# Fitting an antibody to a mixed-charge face of a DUF1797 protein

This site on a DUF1797 family protein from Lactobacillaceae sets glutamates and an aspartate beside arginines and exposed nonpolar side chains. A binder has to cover the greasy surface while accommodating charges of both signs.

Target sequence: MMKSKLIPIIKRLQAMTLAKDAHDQRREFTAYGVYVCEVIYRQSENEFIIVRNREQEQLVFDDLDLAAIEIFNCLYDFYESF

Starting antibody Fv: VH: EVQLQQSGAELVKPGASVKLSCTASGFTSTRNFSHWVKQRPEQGLEWIGRIDMEDGDTRYDPKFQGKATITADTSSNSAYLQVSSLTSEDTAVYYCARKLRGTFGMIYWGQGTSVTVSS VL: DIQMTQTTSSLSASLGDRVTISCRASQDIIRFLNWYQQKPDGTVKLLIYYSNNLQSGVPSRFSGSGSGTDYSLTISNLEQEDVATYFCQQDYTLPYTFGGGTKLEIK

Modelled complex:
């Protein structure tokens, strides 16, 4: 039995597409208590916006799988730098 | 050069309906949204709604549900706004605008169409 | 609905001045704020998107800043062509909403 690190991210993103209030449309991803990235779901466009830590760098995805992969990569890159 | 051309000014009677058009040129992608915005001098700018030019999905401000209907014709790269049961409150300039997928803000705007409702 | 407030409805300044136009959201909009310019002839164009990004073709004397609920547009080295009404707009949640506008005039 293999344990996916991607499935929990996907489940979180799916839950965001069903959220009804503003703070449920916004989630932080951290590693070791450090903010790595933030994801925001815009219901009007059905798009995920991924914001990197402090760097005002934003990527936009209209595909849930691609958004999840980007979040995974952000976390993986962060772990590798330590 | 991208251009949004809106239909001409309308003078209409109360109770009637009007259908405004907005045709884009200078791009052919359907990966965008057509928005409609109402402007009355005393009220400022009001967002009416938008249509996804790719799949026809519409969203409206609740204040305009049943009052406004947004449609599109992707073959002509056009969007339409129909305003029904016209009253003096509907006298305004109506703008169309395009927001591209993967970006922020409405980057292309039409010139506006003046609608005057009078008896 | 998210209310957008521009407390200054009109502003008068001289050529070459630096002006700042404020906009406040009724809740955190996470930098999903755009600035539009409406010229006296009715022409509308996007100036700033996502709080502080300058739209292509817009002069660099325009800049945006802010986060949370408080945002501003700054015009440095004011020129005659900057006579317009400036609107903030949130695109965080539906319905999209605009500020009441700030009309800029030159003395």
């Amino acid at each position: 039995m293999m344990k996916s690190k991607l499935i929990p991210i996907i489940k979180r993103l799916q839950a965001m597409t069903l959220a009804k209030d503003a703070h449920d449309q916004r989630r932080e991803f951290t590693a070791y208590g450090v903010y790595v990235c933030e994801v925001i779901y815009r219901q009007s466009e059905n798009e995920f916006i991924i914001v990197r830590n402090r760097e005002q760098e934003q990527l936009v995805f209209d595909d849930l799988d691609l958004a999840a992969i980007e979040i995974f990569n952000c976390l993986y890159d962060f772990y590798e730098s330590f | 050069e991208v251009q949004l051309q809106q239909s001409g000014a309308e003078l209409v009677k109360p109770g009637a309906s009007v259908k405004l058009s907005c045709t884009a040129s200078g791009f052919t992608s359907t990966r965008n949204f057509s928005h409609w915005v109402k402007q009355r001098p005393e009220q400022g700018l009001e967002w009416i709604g938008r249509i996804d030019m790719e799949d026809g999905d519409t969203r409206y401000d609740p204040k305009f549900q049943g009052k406004a209907t947004i449609t599109a014709d992707t073959s002509s790269n056009s969007a339409y706004l129909q305003v029904s049961s016209l009253t003096s409150e509907d006298t305004a300039v109506y703008y169309c605008a395009r927001k591209l997928r993967g970006t922020f803000g409405m980057i292309y705007w039409g010139q506006g169409t003046s609608v005057t409702v009078s008896s | 609905d998210i209310q957008m407030t521009q407390t200054t409805s009109s502003l008068s300044a001289s050529l070459g001045d630096r002006v700042t136009i404020s906009c406040r959201a009724s809740q955190d909009i996470i930098r999903f704020l755009n600035w539009y310019q409406q010229k006296p002839d009715g022409t509308v164009k996007l100036l700033i998107y996502y709080s502080n990004n300058l739209q292509s073709g817009v002069p660099s004397r325009f800049s945006g800043s802010g986060s949370g609920t408080d945002y501003s547009l700054t015009i440095s080295n004011l020129e005659q062509e900057d006579v317009a009404t400036y609107f903030c707009q949130q695109d965080y949640t539906l319905p999209y909403t605009f500020g009441g506008g700030t009309k800029l005039e030159i003395k």

All structures and binding effects here were predicted by computation, not measured in a laboratory. Antibody residues are marked HC (heavy chain) or LC (light chain) and numbered sequentially along each chain; unmarked residues are the target's.

## 1. HC K99->R

HC K99, in CDR-H3, formed salt bridges with E45 and E47, close to the like-charged R42. When the swap was modeled, the complex was stabilized, and the arginine was kept. It retained those bridges, and its broader guanidinium may have suited the carboxylates better, although neighboring salt bridges also rearranged.

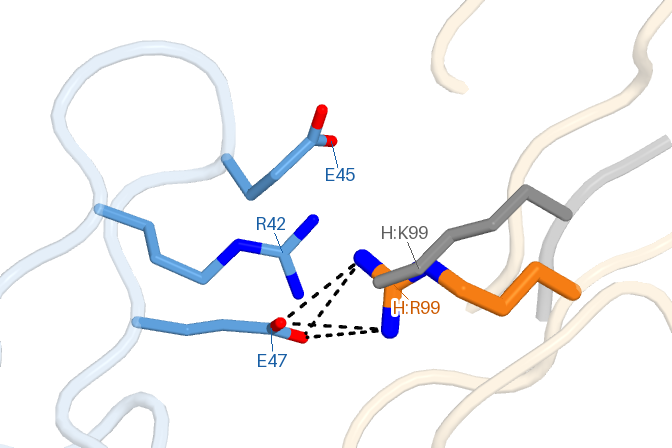
HC K99->R with R42, E45 and E47, showing the old side chain in gray, the new in orange and target residues in blue. These views use one predicted model apiece and draw its polar contacts as dashes; some don't hold up in repeat predictions, and the text doesn't count them.

## 2. LC R31->N

LC R31 only grazed Q58. Carrying asparagine, the complex appeared as stable as the best design so far, which stood. The new residue made no lasting contact, suggesting that this position contributed little.

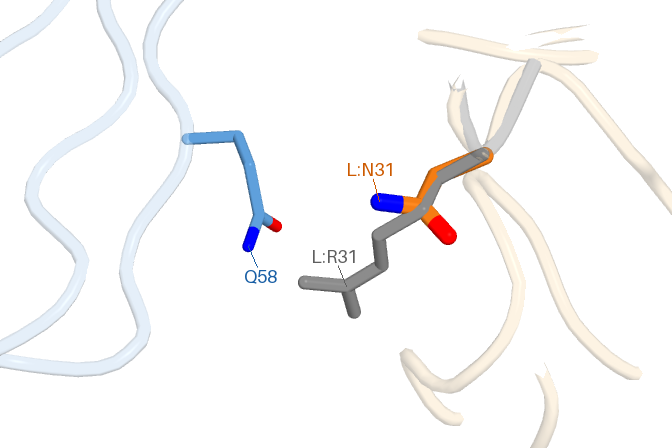
LC R31->N with Q58.

## 3. LC F32->V

LC F32 lay against I40, R42 and I49. This mutant's predicted binding was on par with the best design so far, and it was set aside. Valine scarcely reached R42 and I49, but the pose shifted and LC Y50 settled onto I49, perhaps compensating.

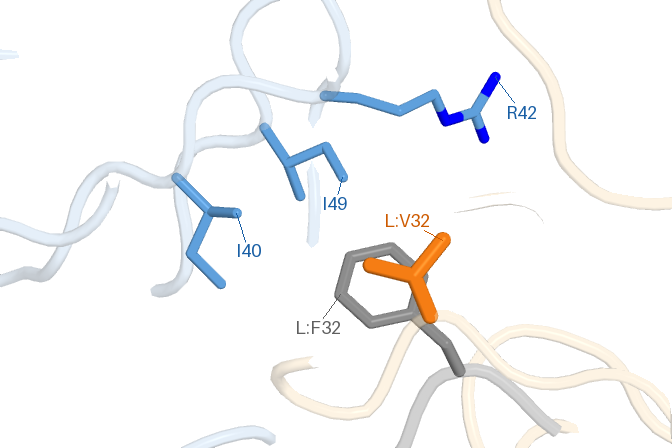
LC F32->V with I40, R42 and I49.

## 4. HC R101->H/LC Q27->E

HC R101 bridged to E47, hydrogen-bonded to the E45 backbone and leaned on D62; LC Q27 had no steady partner. The swaps were expected to weaken binding and were dropped. Neither new residue engaged the target, and the pose moved. Losing a long cation beside acidic residues was a plausible, though unisolated, cause.

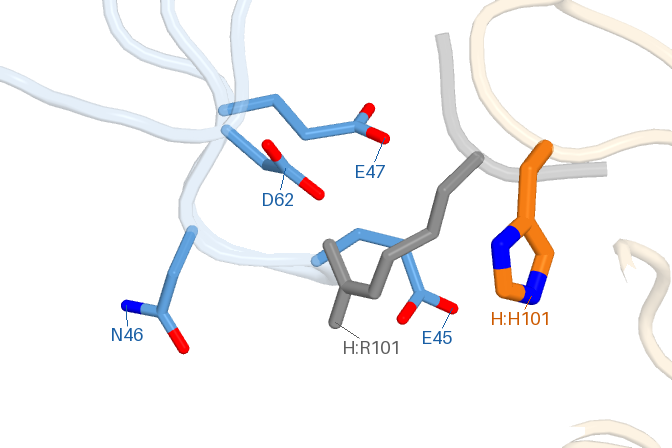
HC R101->H with E45, N46, E47 and D62.

## 5. HC G102->L

HC G102 only brushed E47 and V60. With leucine there, the mutant was predicted to outperform the best design so far, and replaced it. Leucine packed against V60, F61 and D62 while its backbone hydrogen-bonded to E47. It probably buried surface that glycine had left uncovered.

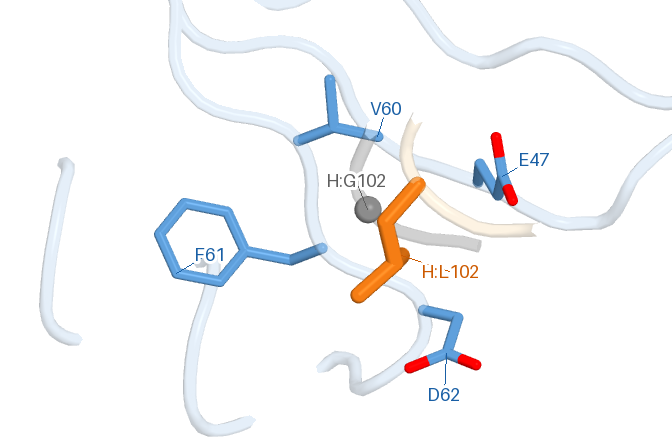
HC G102->L with E47, V60, F61 and D62.

## 6. LC Y92->L/LC T93->R

LC Y92 rested on A22 and hydrogen-bonded to its backbone, while LC T93 barely met it. Modeling these swaps destabilized the complex, so neither was kept. Arginine took over the packing on A22, leucine only skimmed R42 and S44, and HC R101 lost its bonds to E45 and E47. The responsible swap could not be singled out.

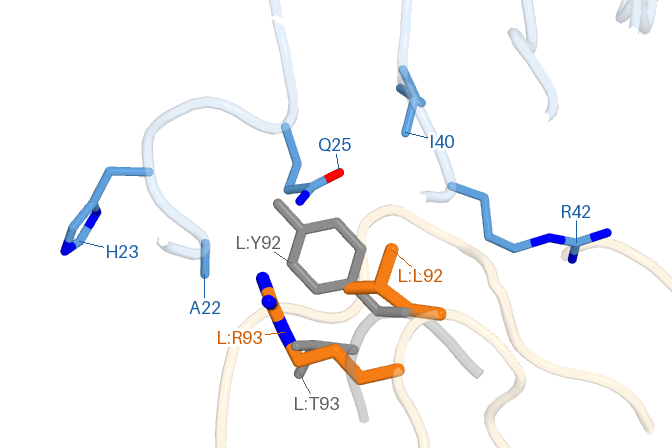
LC Y92->L/LC T93->R with A22, H23, Q25, I40 and R42.

## 7. HC L102->P/LC N53->R

HC L102 covered V60, F61 and D62 and bonded to E47 through its backbone; LC N53 grazed Q58. The mutant complex appeared far less stable and was discarded. Arginine reached the E55 backbone, but proline touched only V60. Lost packing, a missing amide hydrogen and a constrained loop could all have contributed, as could the LC swap.

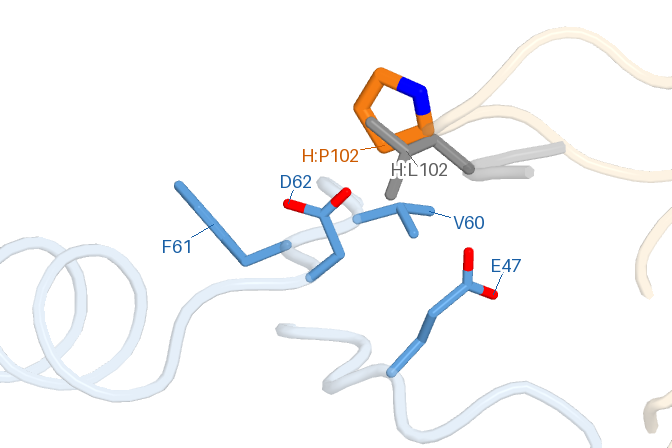
HC L102->P with E47, V60, F61 and D62.

## 8. LC N52->R/LC N53->L

In CDR-L2, LC N52 made no steady contact and LC N53 lightly touched Q58. Predicted binding was weaker than for the best design so far, which remained. Arginine gained hydrogen bonds to Q58 and the E55 backbone, leucine stayed marginal, and LC Y92 lost its bond to A22. These contacts did not clearly explain the decline.

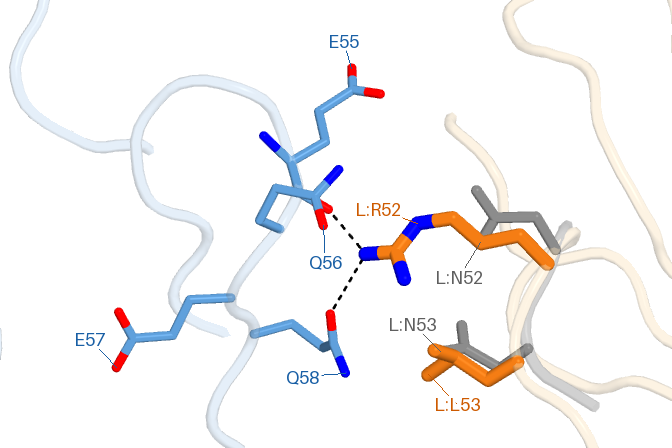
LC N52->R/LC N53->L with E55, Q56, E57 and Q58.

## 9. HC L102->G/LC F32->S

HC L102 sat on V60, F61 and D62, and LC F32 on I40, R42 and I49. The swaps were expected to loosen binding and were not adopted. Glycine barely reached V60 and serine barely reached R42. Since glycine reversed mutant 5's gain, it probably explained at least part of the loss.

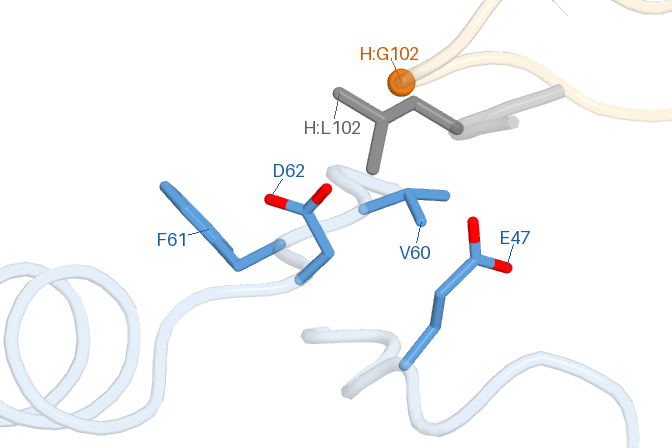
HC L102->G with E47, V60, F61 and D62.

## 10. LC Y92->L/LC L94->H

LC Y92 held A22, and LC L94 packed against S44. This mutant was predicted to beat the best design so far, and both swaps went forward. LC L92 only grazed R42, while histidine kept the S44 packing, bonded to S44 through its backbone and hydrogen-bonded to E45. A polar ring plausibly suited this loop, though its effect was not isolated.

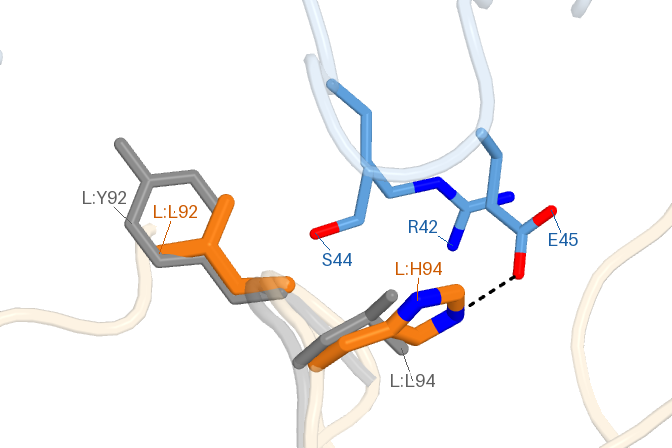
LC Y92->L/LC L94->H with R42, S44 and E45, the old binder laid onto the new pose.

## 11. HC L102->F

HC L102 still packed on V60, F61 and D62. Modeling phenylalanine left stability essentially unchanged, so leucine stayed. The ring covered V60 and D62 but not F61, suggesting that extra bulk bought nothing.

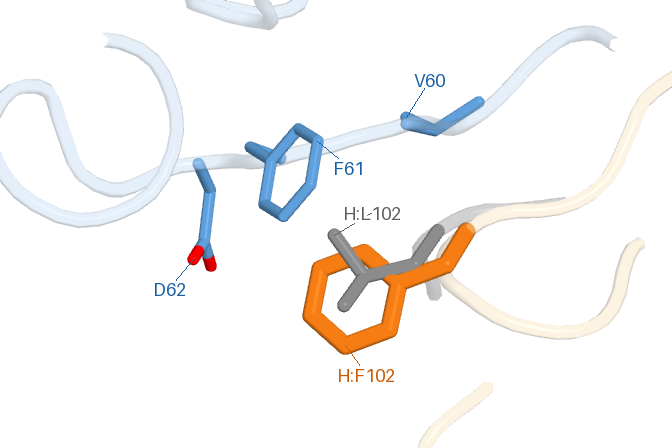
HC L102->F with V60, F61 and D62.

## 12. LC I30->W/LC F32->L

LC I30 lay on R26 and I40, and LC F32 on I40, R42 and I49. Carrying both swaps, the complex appeared more stable and became the best design so far. Tryptophan extended the packing to Q25, while leucine touched only I49. The broad indole may have supplied the gain, since mutant 3 had tolerated a smaller residue at LC 32 without benefiting.

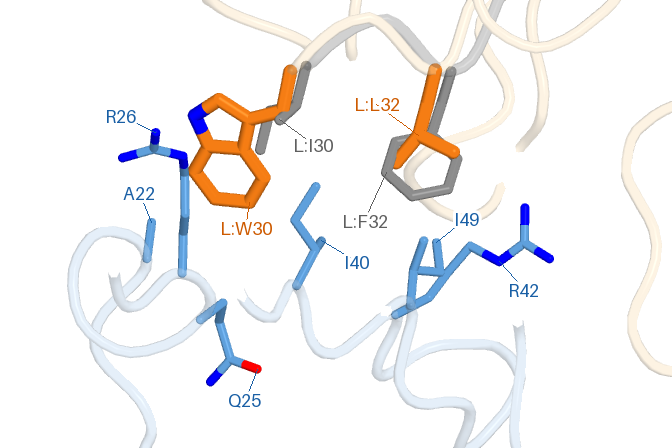
LC I30->W/LC F32->L with A22, Q25, R26, I40, R42 and I49.

## 13. LC D91->A/LC T93->R

LC D91 held R42 by a salt bridge and a backbone hydrogen bond; LC T93 now hydrogen-bonded to S44. Predicted binding was far weaker, and the mutant was rejected. Alanine kept only the backbone bond, and arginine merely brushed A22, Q25 and S44. Removing the countercharge for R42 while adding a cation nearby was probably costly.

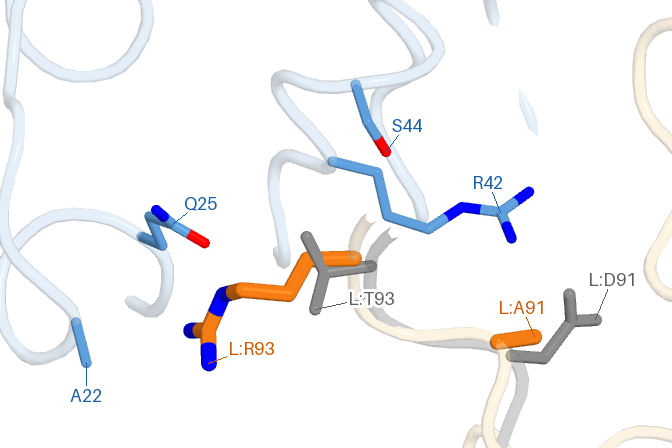
LC D91->A/LC T93->R with A22, Q25, R42 and S44.

## 14. HC R101->Y/LC D91->N

HC R101 by now only grazed E47 and D62, while LC D91 paired with R42. These swaps were expected to weaken binding and were left behind. Tyrosine packed against and hydrogen-bonded to D62. Asparagine preserved the backbone bond to R42 but not the salt bridge, hinting that charge mattered beyond shape.

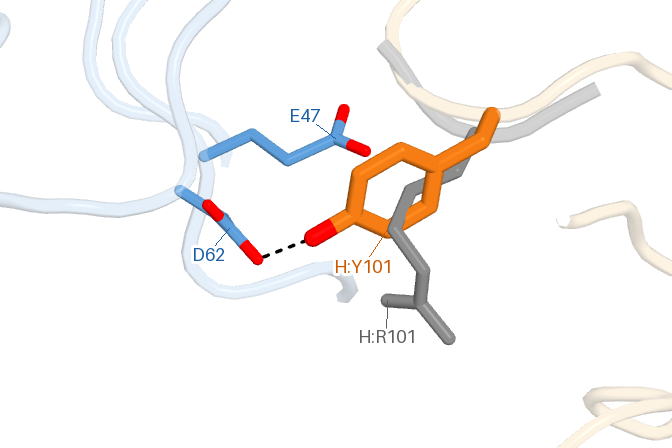
HC R101->Y with E47 and D62.

## 15. HC S34->A/LC D91->A

HC S34 had no steady target contact; LC D91 was the partner of R42. The best design so far was predicted to bind far better and was retained. HC A34 made no contact, LC A91 scarcely touched R42, and LC T93 and LC H94 lost their hydrogen bonds to S44. With mutants 13 and 14, this strongly implicated the aspartate, though it was never swapped alone.

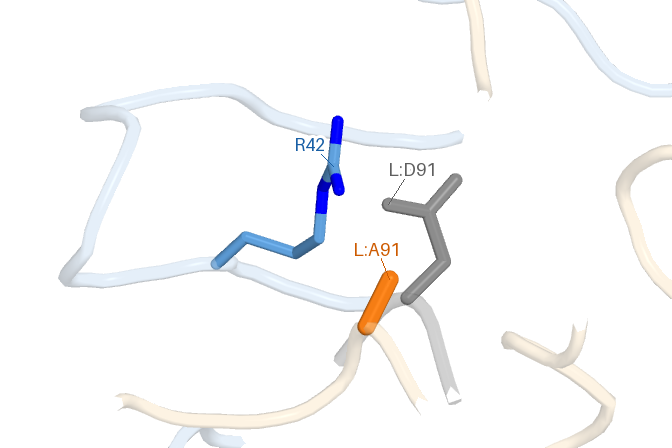
LC D91->A with R42.

## 16. LC N52->S/LC T93->R

LC N52 had no steady partner, and LC T93 bonded to S44. In the model, these swaps left stability about the same, and they were not kept. Serine made no contact, while arginine traded S44 for a salt bridge to D24. That tolerance further pointed to LC D91->A as the problem in mutant 13.

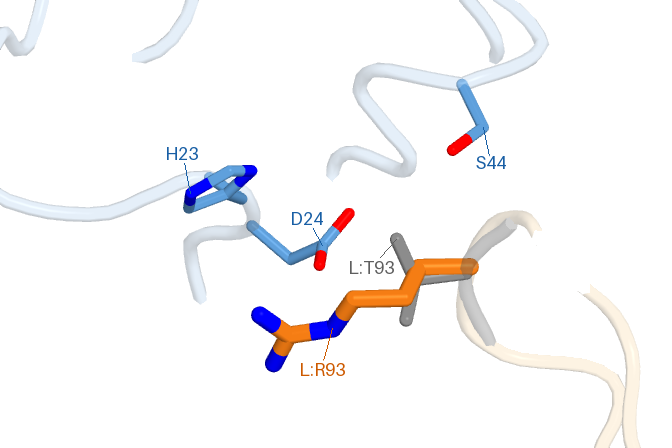
LC T93->R with H23, D24 and S44.

## The final design

The best overall was mutant 12, carrying HC K99->R/HC G102->L/LC I30->W/LC F32->L/LC Y92->L/LC L94->H. It was predicted to bind far better than the start, with a confidently modeled interface.

Final sequence: VH: EVQLQQSGAELVKPGASVKLSCTASGFTSTRNFSHWVKQRPEQGLEWIGRIDMEDGDTRYDPKFQGKATITADTSSNSAYLQVSSLTSEDTAVYYCARRLRLTFGMIYWGQGTSVTVSS VL: DIQMTQTTSSLSASLGDRVTISCRASQDIWRLLNWYQQKPDGTVKLLIYYSNNLQSGVPSRFSGSGSGTDYSLTISNLEQEDVATYFCQQDLTHPYTFGGGTKLEIK

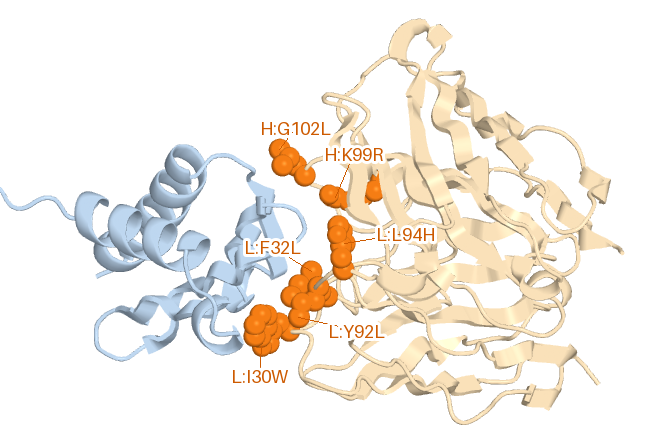
The final complex, with the target pale blue, the binder pale orange and side chains differing from the start as orange spheres.

## What this target wants

The predictions favored matching the site's charges locally: aspartate at LC 91 against R42, and arginine at HC 99 against E45 and E47. HC R50 and HC R31 also paired with E45 and D62, though neither was varied. Around S44 and E45, the favored design offered hydrogen bonds from LC T93, LC H94 and LC Y96.

The remaining surface favored nonpolar cover: leucine or phenylalanine at HC 102 over V60 and D62, the untested HC F104 over I49, Q58 and V60, and LC W30 over Q25, R26 and I40, paired with LC L32 on I49.

The predictions argued most against neutralizing LC D91 or putting glycine or proline at HC 102, and more tentatively against replacing HC R101. Extra polar contacts at the rim, to E55 or D24, came with no predicted gain.